Engineer: The target is a bacterial DUF3467 domain-containing protein: MAQQPEQNQNMINVQIKDDMQSGVYANAASVSVKENDVLIDFGYILPGVSPTTIKVQSRVNLSHTTAEQFLGILQNALLDFRNRKKEGK

The starting antibody Fv, numbered sequentially along each chain, is: VH: QVQLVQSGAEVKKPGSSVKVSCKASGGTLGFYFISWVRQAPGQGLEYLGEVLLEEDSINYNKKFKGRVTITADKSTSTAYMELSSLRSEDTAVYYCARTPLKFLNIDDDVMYWGQGTMVTVSS VL: DVVMTQSPLSLPVTLGQPASISCRSSQSLLNDNGDNLLNWFQQRPGQSPRRLIYKASNQSSGVPDRFSGSGSGTDFTLKISRVEAEDVGVYYCMQDFDGPATFGQGTKLEIK

This is the structural model for those sequences.
């Protein structure tokens, strides 16, 4: 059965739910490494509020393997950004 | 390297107020409290309250109900603790310490303490 | 407020011998992440306090291996495997789980 030309092996389909397209803002992150996964809470510390109040905006569970990949990707992305800013000045 | 430097010793009369400063220098890591702890002579440690410098968010020990006022000046990285209506039992060394916001779940963090400020309340 | 009770309050120890300090809280210090929010501090004579242990059993950076913490829930122990002269001072447990942070009464460690 021949493949359609538009559906070759280079096609990647990324879908984002409508209610998630604007994203959430966070100013803090909490990371807990558990036996089988890594729990990440992205929180917003409410400025000027006493007692200290934090709204968890998003909670994500990652496998240990995925968490290590994420750490590497994030580190490299931030390094790349810093290097490009120096060069593009 | 973080340093916490407190204001000098004070001698006060009963019924007056004292204001102790704590200046943080040598770096900042996101959101840290400056916490206030006191120690009366020959006694244990007692928590007074804390301020989250970046957010100006304050937590008090309710035991001191209205006598403790904690403030911060972000521009100078300085926290202040004011204790009013002083009594002889408020005689103590007052310490500031930098503590991480628990939500950040920071492991193996070095806890920095100020040198202490002796406050003596006597008639 | 969470009440922290230490035992003993005075602990004379022979150099080179082990020491053990107990701390009990009026409520569980175990959070939803499985961490016990219990700290141990050392205060040497004339000095500011120094944290030895966080989350019940984790050594703070720069703390000698002879200091270890254990326990969970409401019962916690600080152990010194072999007491040295520089270990003289007062030891405090402290909870930062609920309400205002609260300290135990302190345990004065002395060399006999």
């Amino acid at each position: 059965m021949a493949q359609q030309p538009e559906q070759n092996q280079n096609m990647i389909n990324v879908q984002i739910k409508d209610d998630m397209q604007s994203g959430v803002y966070a100013n803090a992150a909490s990371v807990s490494v558990k036996e089988n996964d890594v729990l990440i809470d992205f929180g917003y510390i409410l400025p000027g509020v006493s007692p200290t109040t934090i709204k968890v905006q998003s909670r994500v569970n990652l496998s240990h393997t995925t968490a290590e990949q994420f750490l590497g990707i994030l580190q490299n992305a931030l390094l790349d950004f810093r290097n490009r800013k120096k060069e593009g000045k | 390297q973080v340093q916490l430097v407190q204001s000098g010793a004070e001698v006060k009369k009963p019924g007056s107020s004292v204001k102790v400063s704590c200046k943080a220098s040598g770096g900042t890591l996101g959101f840290y409290f400056i916490s206030w702890v006191r120690q009366a002579p020959g006694q244990g440690l007692e928590y007074l309250g804390e301020v989250l410098l970046e957010e100006d968010s304050i937590n008090y020990n309710k035991k001191f109900k209205g006598r403790v006022t904690i403030t911060a000046d972000k521009s100078t990285s300085t926290a202040y603790m004011e204790l009013s209506s002083l009594r002889s039992e408020d005689t103590a060394v007052y310490y500031c310490a930098r503590t991480p916001l628990k939500f950040l779940n920071i492991d193996d963090d070095v806890m920095y303490w100020g040198q202490g400020t002796m406050v003596t309340v006597s008639s | 407020d969470v009440v922290m009770t230490q035992s003993p309050l005075s602990l004379p120890v022979t150099l080179g011998q082990p020491a053990s300090i107990s701390c009990r809280s009026s409520q569980s210090l175990l959070n939803d992440n499985g961490d016990n929010l219990l700290n141990w501090f050392q205060q040497r004579p004339g000095q500011s306090p120094r944290r030895l242990i966080y989350k019940a059993s984790n050594q703070s950076s720069g703390v000698p291996d002879r200091f270890s913490g254990s326990g969970s829930g409401t019962d916690f122990t600080l152990k010194i495997s072999r007491v040295e002269a520089e270990d003289v001072g007062v030891y405090y447990c402290m909870q930062d789980f609920d309400g205002p942070a609260t300290f135990g009464q302190g345990t004065k460690l002395e060399i006999k």

Analyst: All structures and binding effects here are computed predictions, not experimental measurements.

Engineer: Rate VH F103H, in CDR-H3, as positive, negative, or null for affinity.

Analyst: The starting design has no reliable pose, so F103's partners are unknown. Negative, most likely. The histidine design cannot be placed with confidence either, so contacts do not explain the drop.

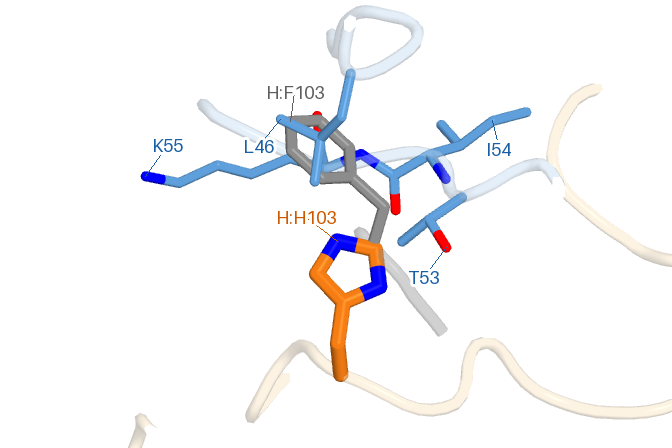
VH F103H near target L46, T53, I54 and K55, with the parent laid onto the new pose, the old side chain gray, the new one orange and target residues blue. Throughout, dashed lines are the polar contacts of just the one model drawn; the description keeps to bonds found in a majority of the models.

Engineer: Identify the impact of VH N59Y, in CDR-H2, on binding strength.

Analyst: N59 has no assignable contacts in this parent. Predicted binding strength decreases. The pose stays uncertain with tyrosine, leaving the cause open.

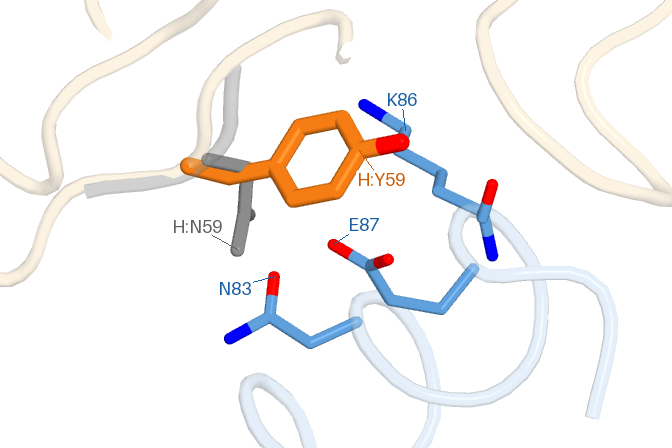
VH N59Y near target N83, K86 and E87, with the parent laid onto the new pose.

Engineer: What's the likely effect of VH N105F, in CDR-H3?

Analyst: What N105 touches is also unknown. Likely a loss in binding. Trading the polar amide for an aromatic ring gives no dependable interface to interpret.

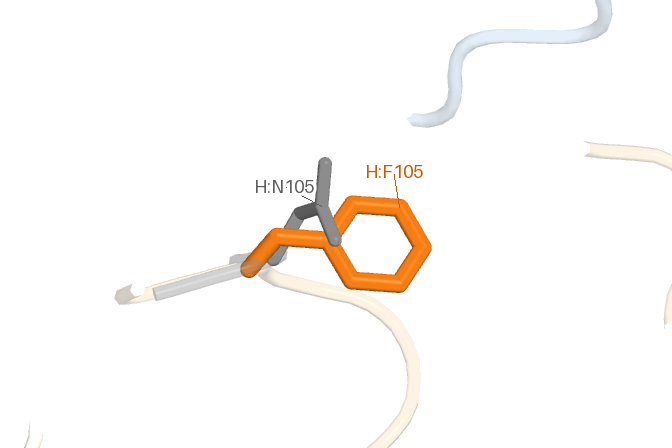
VH N105F, with the parent laid onto the new pose and no target residue close enough to draw.

Engineer: VH F103T: keep or toss, binding-wise?

Analyst: The parent's F103 still has no defined partners. Toss; predicted binding worsens. Threonine is small and polar, but without a trustworthy pose the loss cannot be tied to any contact.

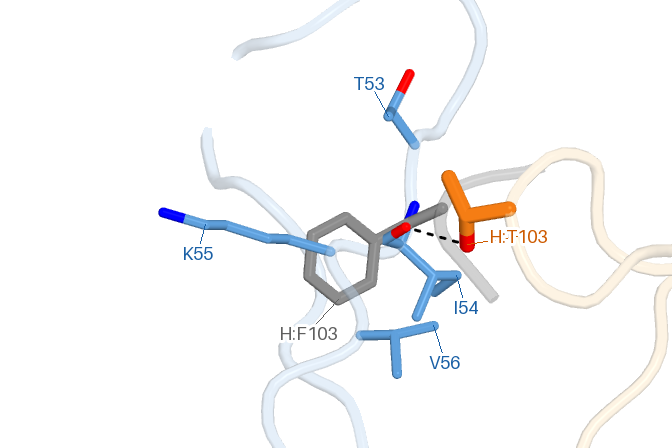
VH F103T near target T53, I54, K55 and V56, with the parent laid onto the new pose.

Engineer: If we make VH L104M, in CDR-H3, do we lose affinity?

Analyst: L104's contacts are likewise unresolved. No, we are predicted to gain it, and this design becomes the parent. It has a credible pose, with M104 resting against target strand residues A28 and A29. Methionine is hydrophobic like leucine but unbranched and more flexible, which may help it settle against these small alanines.

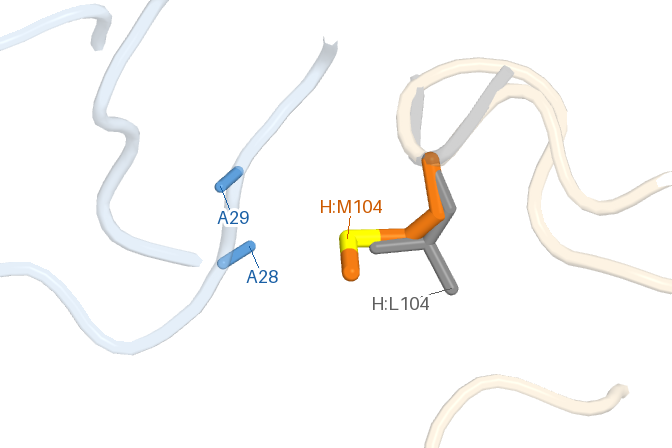
VH L104M beside target A28 and A29.

Engineer: In CDR-H1, VH F33 lies against target T52. True or false: F33T would boost affinity.

Analyst: False; predicted affinity goes down sharply, and the pose becomes unreliable. Threonine is probably too short to replace the ring's contact with that target loop.

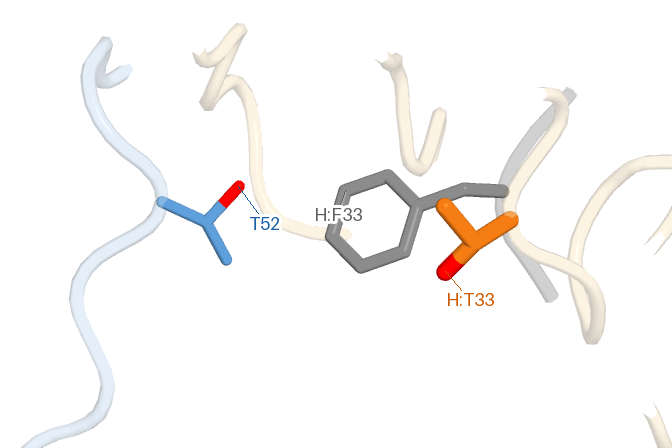
VH F33T laid onto the parent's pose, beside target T52.

Engineer: VH F103 now touches target A28, A29, S30, D41, G43 and I54, with a backbone hydrogen bond to S30. Rate F103W as positive, negative, or null.

Analyst: Positive, most likely, so it joins L104M in the parent. W103 keeps the same partners and backbone bond. Elsewhere, VH L52 gains contact with target I45, and VH N105 gains a hydrogen bond to target S32. The larger ring may better fill the space over the small alanine and glycine residues, helping nearby binder residues seat.

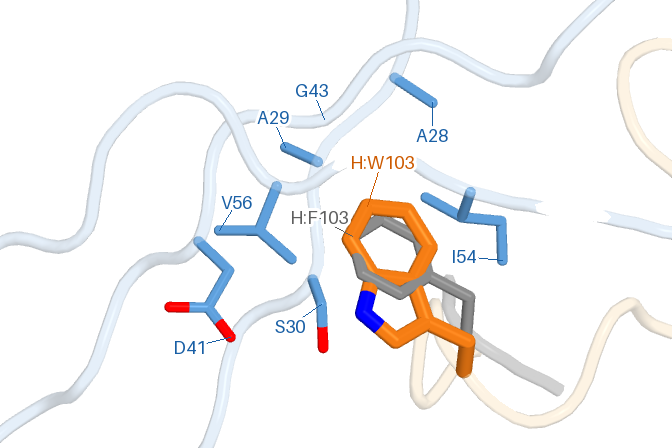
VH F103W among target A28, A29, S30, D41, G43, I54 and V56.

Engineer: In this parent, VH M104 touches target A28. Identify the impact of M104F on binding strength.

Analyst: Modelled binding strength decreases greatly, and no convincing pose remains. Phenylalanine is still hydrophobic, but its rigid ring may not fit where methionine can bend.

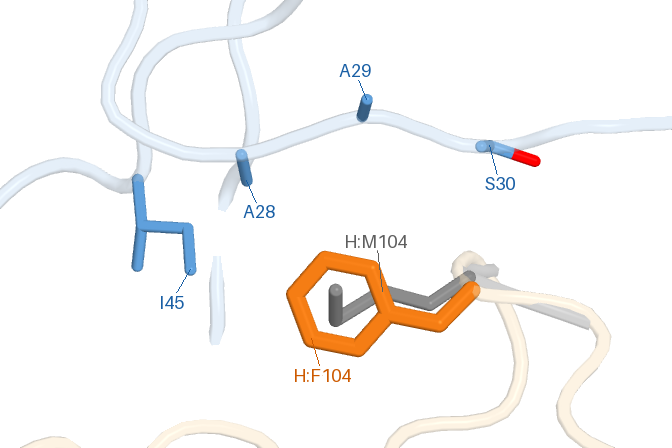
VH M104F near target A28, A29, S30 and I45.

Engineer: VH S57, in CDR-H2, hydrogen-bonds to the backbone of target V49 and T52. It also nestles against T52 and bonds to its side chain. What's the likely effect of S57Y?

Analyst: Likely a large loss in binding, with no reliable placement. Serine seems to hold its hydroxyl close to the target loop, whereas tyrosine carries one at the far end of a bulky ring, probably out of position for those bonds.

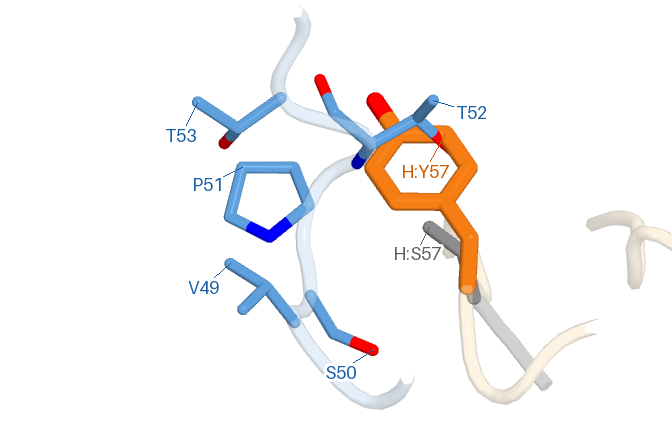
VH S57Y laid onto the parent's pose, beside target V49 through T53.

Engineer: VH N59 now sits against target P51 and hydrogen-bonds to both the backbone and side chain of target T52. N59P: keep or toss?

Analyst: Toss; predicted binding worsens severely, and the pose is uncertain. Proline lacks the side-chain amide suited to those bonds, and its ring may also distort the CDR-H2 backbone.

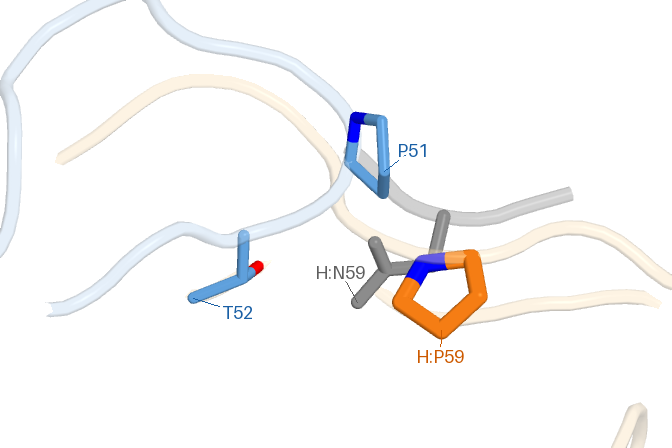
VH N59P laid onto the parent's pose, beside target P51 and T52.

Engineer: Back at VH S57, with its bonds to target V49 and T52: if we make S57N, do we lose affinity?

Analyst: Yes, computed affinity falls. N57 still touches target T52 and bonds to the backbone of target V49, adding a bond to that of target L46, but the hydrogen bonds to T52 are gone. A modest polar group seems better tolerated than tyrosine, though the new bond apparently does not make up for those lost.

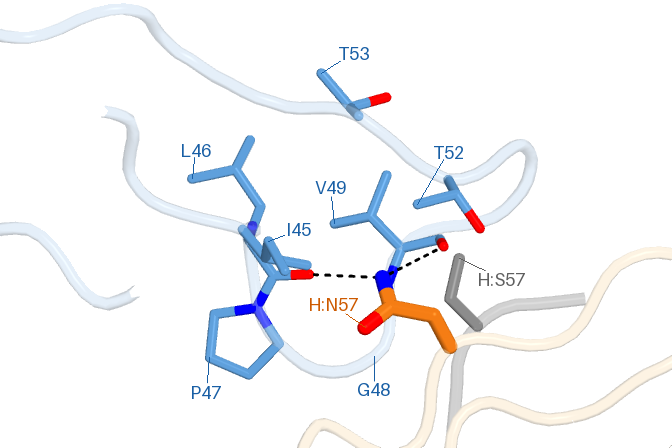
VH S57N near target L46, V49 and T52.

Engineer: VH W103 covers the target patch of A28 to S30, D41, G43 and I54. True or false: W103L would boost affinity.

Analyst: False; expected affinity goes down steeply, and the design has no dependable pose. Leucine probably cannot cover the patch as a broad aromatic face does. That also fits histidine and threonine trailing phenylalanine in the starting design.

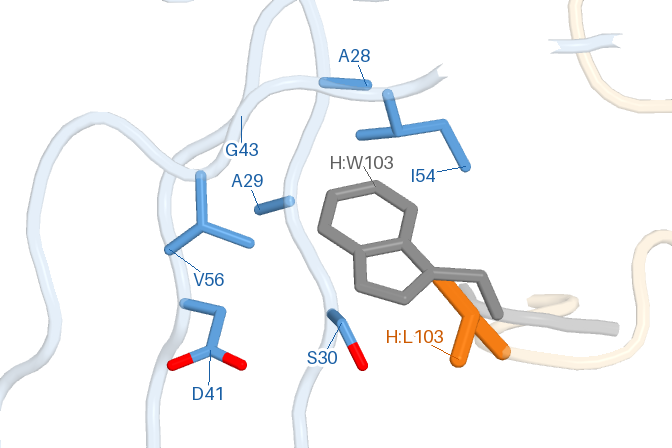
VH W103L laid onto the parent's pose, near target A28, A29, S30, D41, G43 and I54.

Engineer: VH E55, in CDR-H2, leans on target I45 and shares a backbone-to-backbone hydrogen bond with target G48. Rate E55D as positive, negative, or null.

Analyst: Strongly negative, most likely, with no trustworthy pose. Aspartate keeps the charge but is one methylene shorter, which suggests that reach and nonpolar contact with I45 matter here.

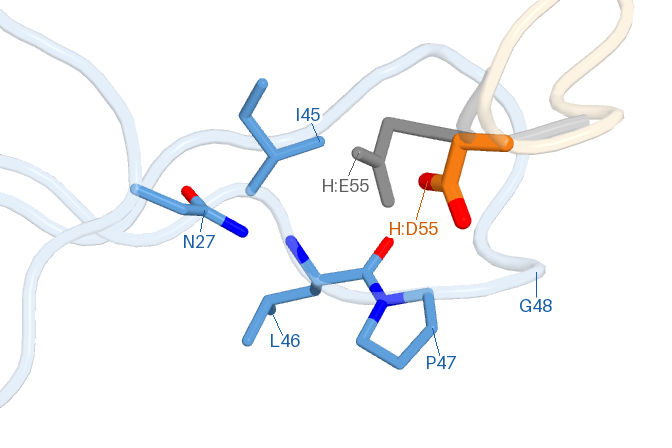
VH E55D near target N27 and I45 through G48.

Engineer: Identify the impact of VH N59Y on the current parent, where N59 engages target P51 and T52.

Analyst: Predicted binding strength decreases again, this time by a wide margin, and the contacts cannot be assigned. Tyrosine may be too bulky to reproduce asparagine's bonds to T52. Together with proline, it points to a need for the compact amide.

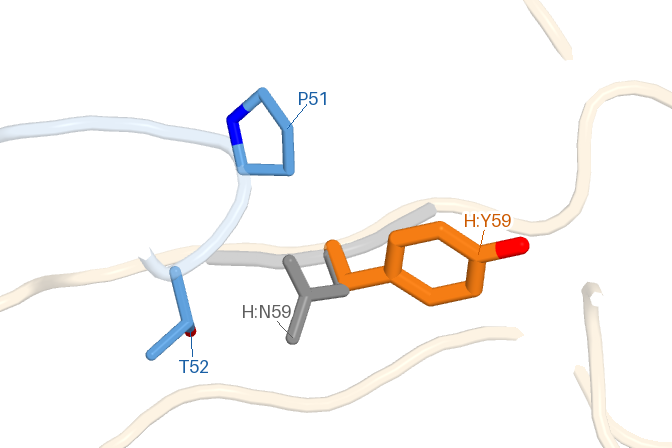
VH N59Y laid onto the parent's pose, beside target P51 and T52.

Engineer: What's the likely effect of VH M104I, at the contact with target A28?

Analyst: Likely a major loss in binding, and the pose is no longer reliable. Isoleucine branches next to the backbone. Since leucine and phenylalanine also trail methionine, the site appears to prefer a slender, flexible chain.

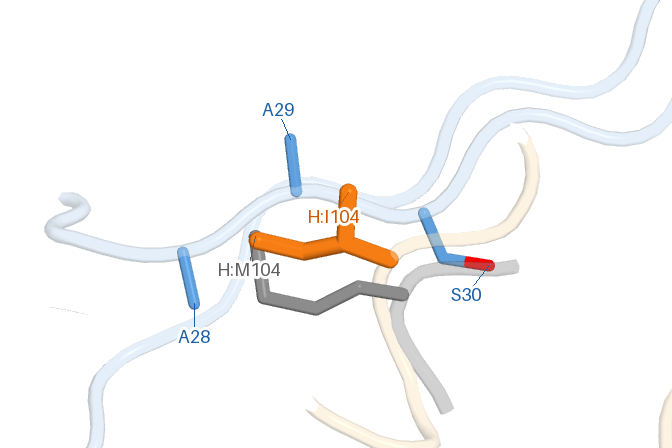
VH M104I beside target A28, A29 and S30.

Engineer: VH E55 still touches target I45 and bonds through its backbone to target G48. E55F: keep or toss?

Analyst: Keep; predicted binding improves. F55 retains both interactions and adds contact with target P47, although VH L52 no longer touches target I45. The ring probably suits the nonpolar isoleucine and proline better than a carboxylate does. As with aspartate, reach and hydrophobic surface seem to matter more than charge.

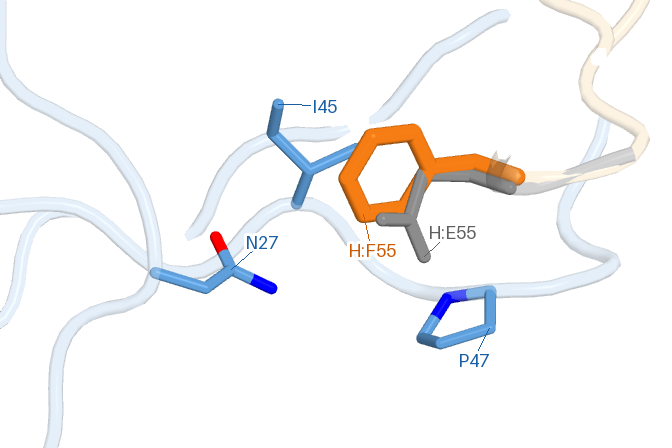
VH E55F beside target N27, I45 and P47.

Engineer: Which design is best overall?

Analyst: The one carrying VH E55F, F103W and L104M. It is predicted to bind far better than the start, with moderate confidence in its interface. Its sequence is: VH: QVQLVQSGAEVKKPGSSVKVSCKASGGTLGFYFISWVRQAPGQGLEYLGEVLLEFDSINYNKKFKGRVTITADKSTSTAYMELSSLRSEDTAVYYCARTPLKWMNIDDDVMYWGQGTMVTVSS VL: DVVMTQSPLSLPVTLGQPASISCRSSQSLLNDNGDNLLNWFQQRPGQSPRRLIYKASNQSSGVPDRFSGSGSGTDFTLKISRVEAEDVGVYYCMQDFDGPATFGQGTKLEIK

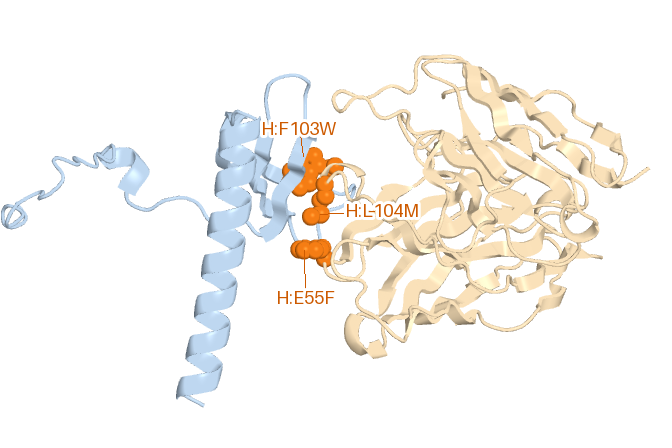
The whole final complex, with the target pale blue, the binder pale orange and side chains that differ from the start as orange spheres.

Engineer: What does this target want from a binder?

Analyst: On the target's strands, the predictions favor a large aromatic at VH 103, best as tryptophan over target A28 to S30, G43 and I54, with flexible methionine at VH 104 against target A28. Beside them, VH N105 hydrogen-bonds to target S30, S32 and the backbone of V31.

Around the target's loop, they favor phenylalanine at VH 55 against target I45 and P47, and a ring at VH 33 against target T52. Small polar side chains, VH S57 and N59, supply hydrogen bonds to that same threonine.

The modelled interface also includes VH F31 on target I45, VH L101 on target I45 and I54, a backbone bond from VH I58 to target S50, and VL N33 on target S32, though no substitution tests these.

The predictions argue against shrinking VH 33, 55 or 103, putting branched or aromatic residues at VH 104, enlarging VH 57, and placing proline or tyrosine at VH 59. Phenylalanine at VH 105 is also disfavored, though that comparison lacks a reliable pose.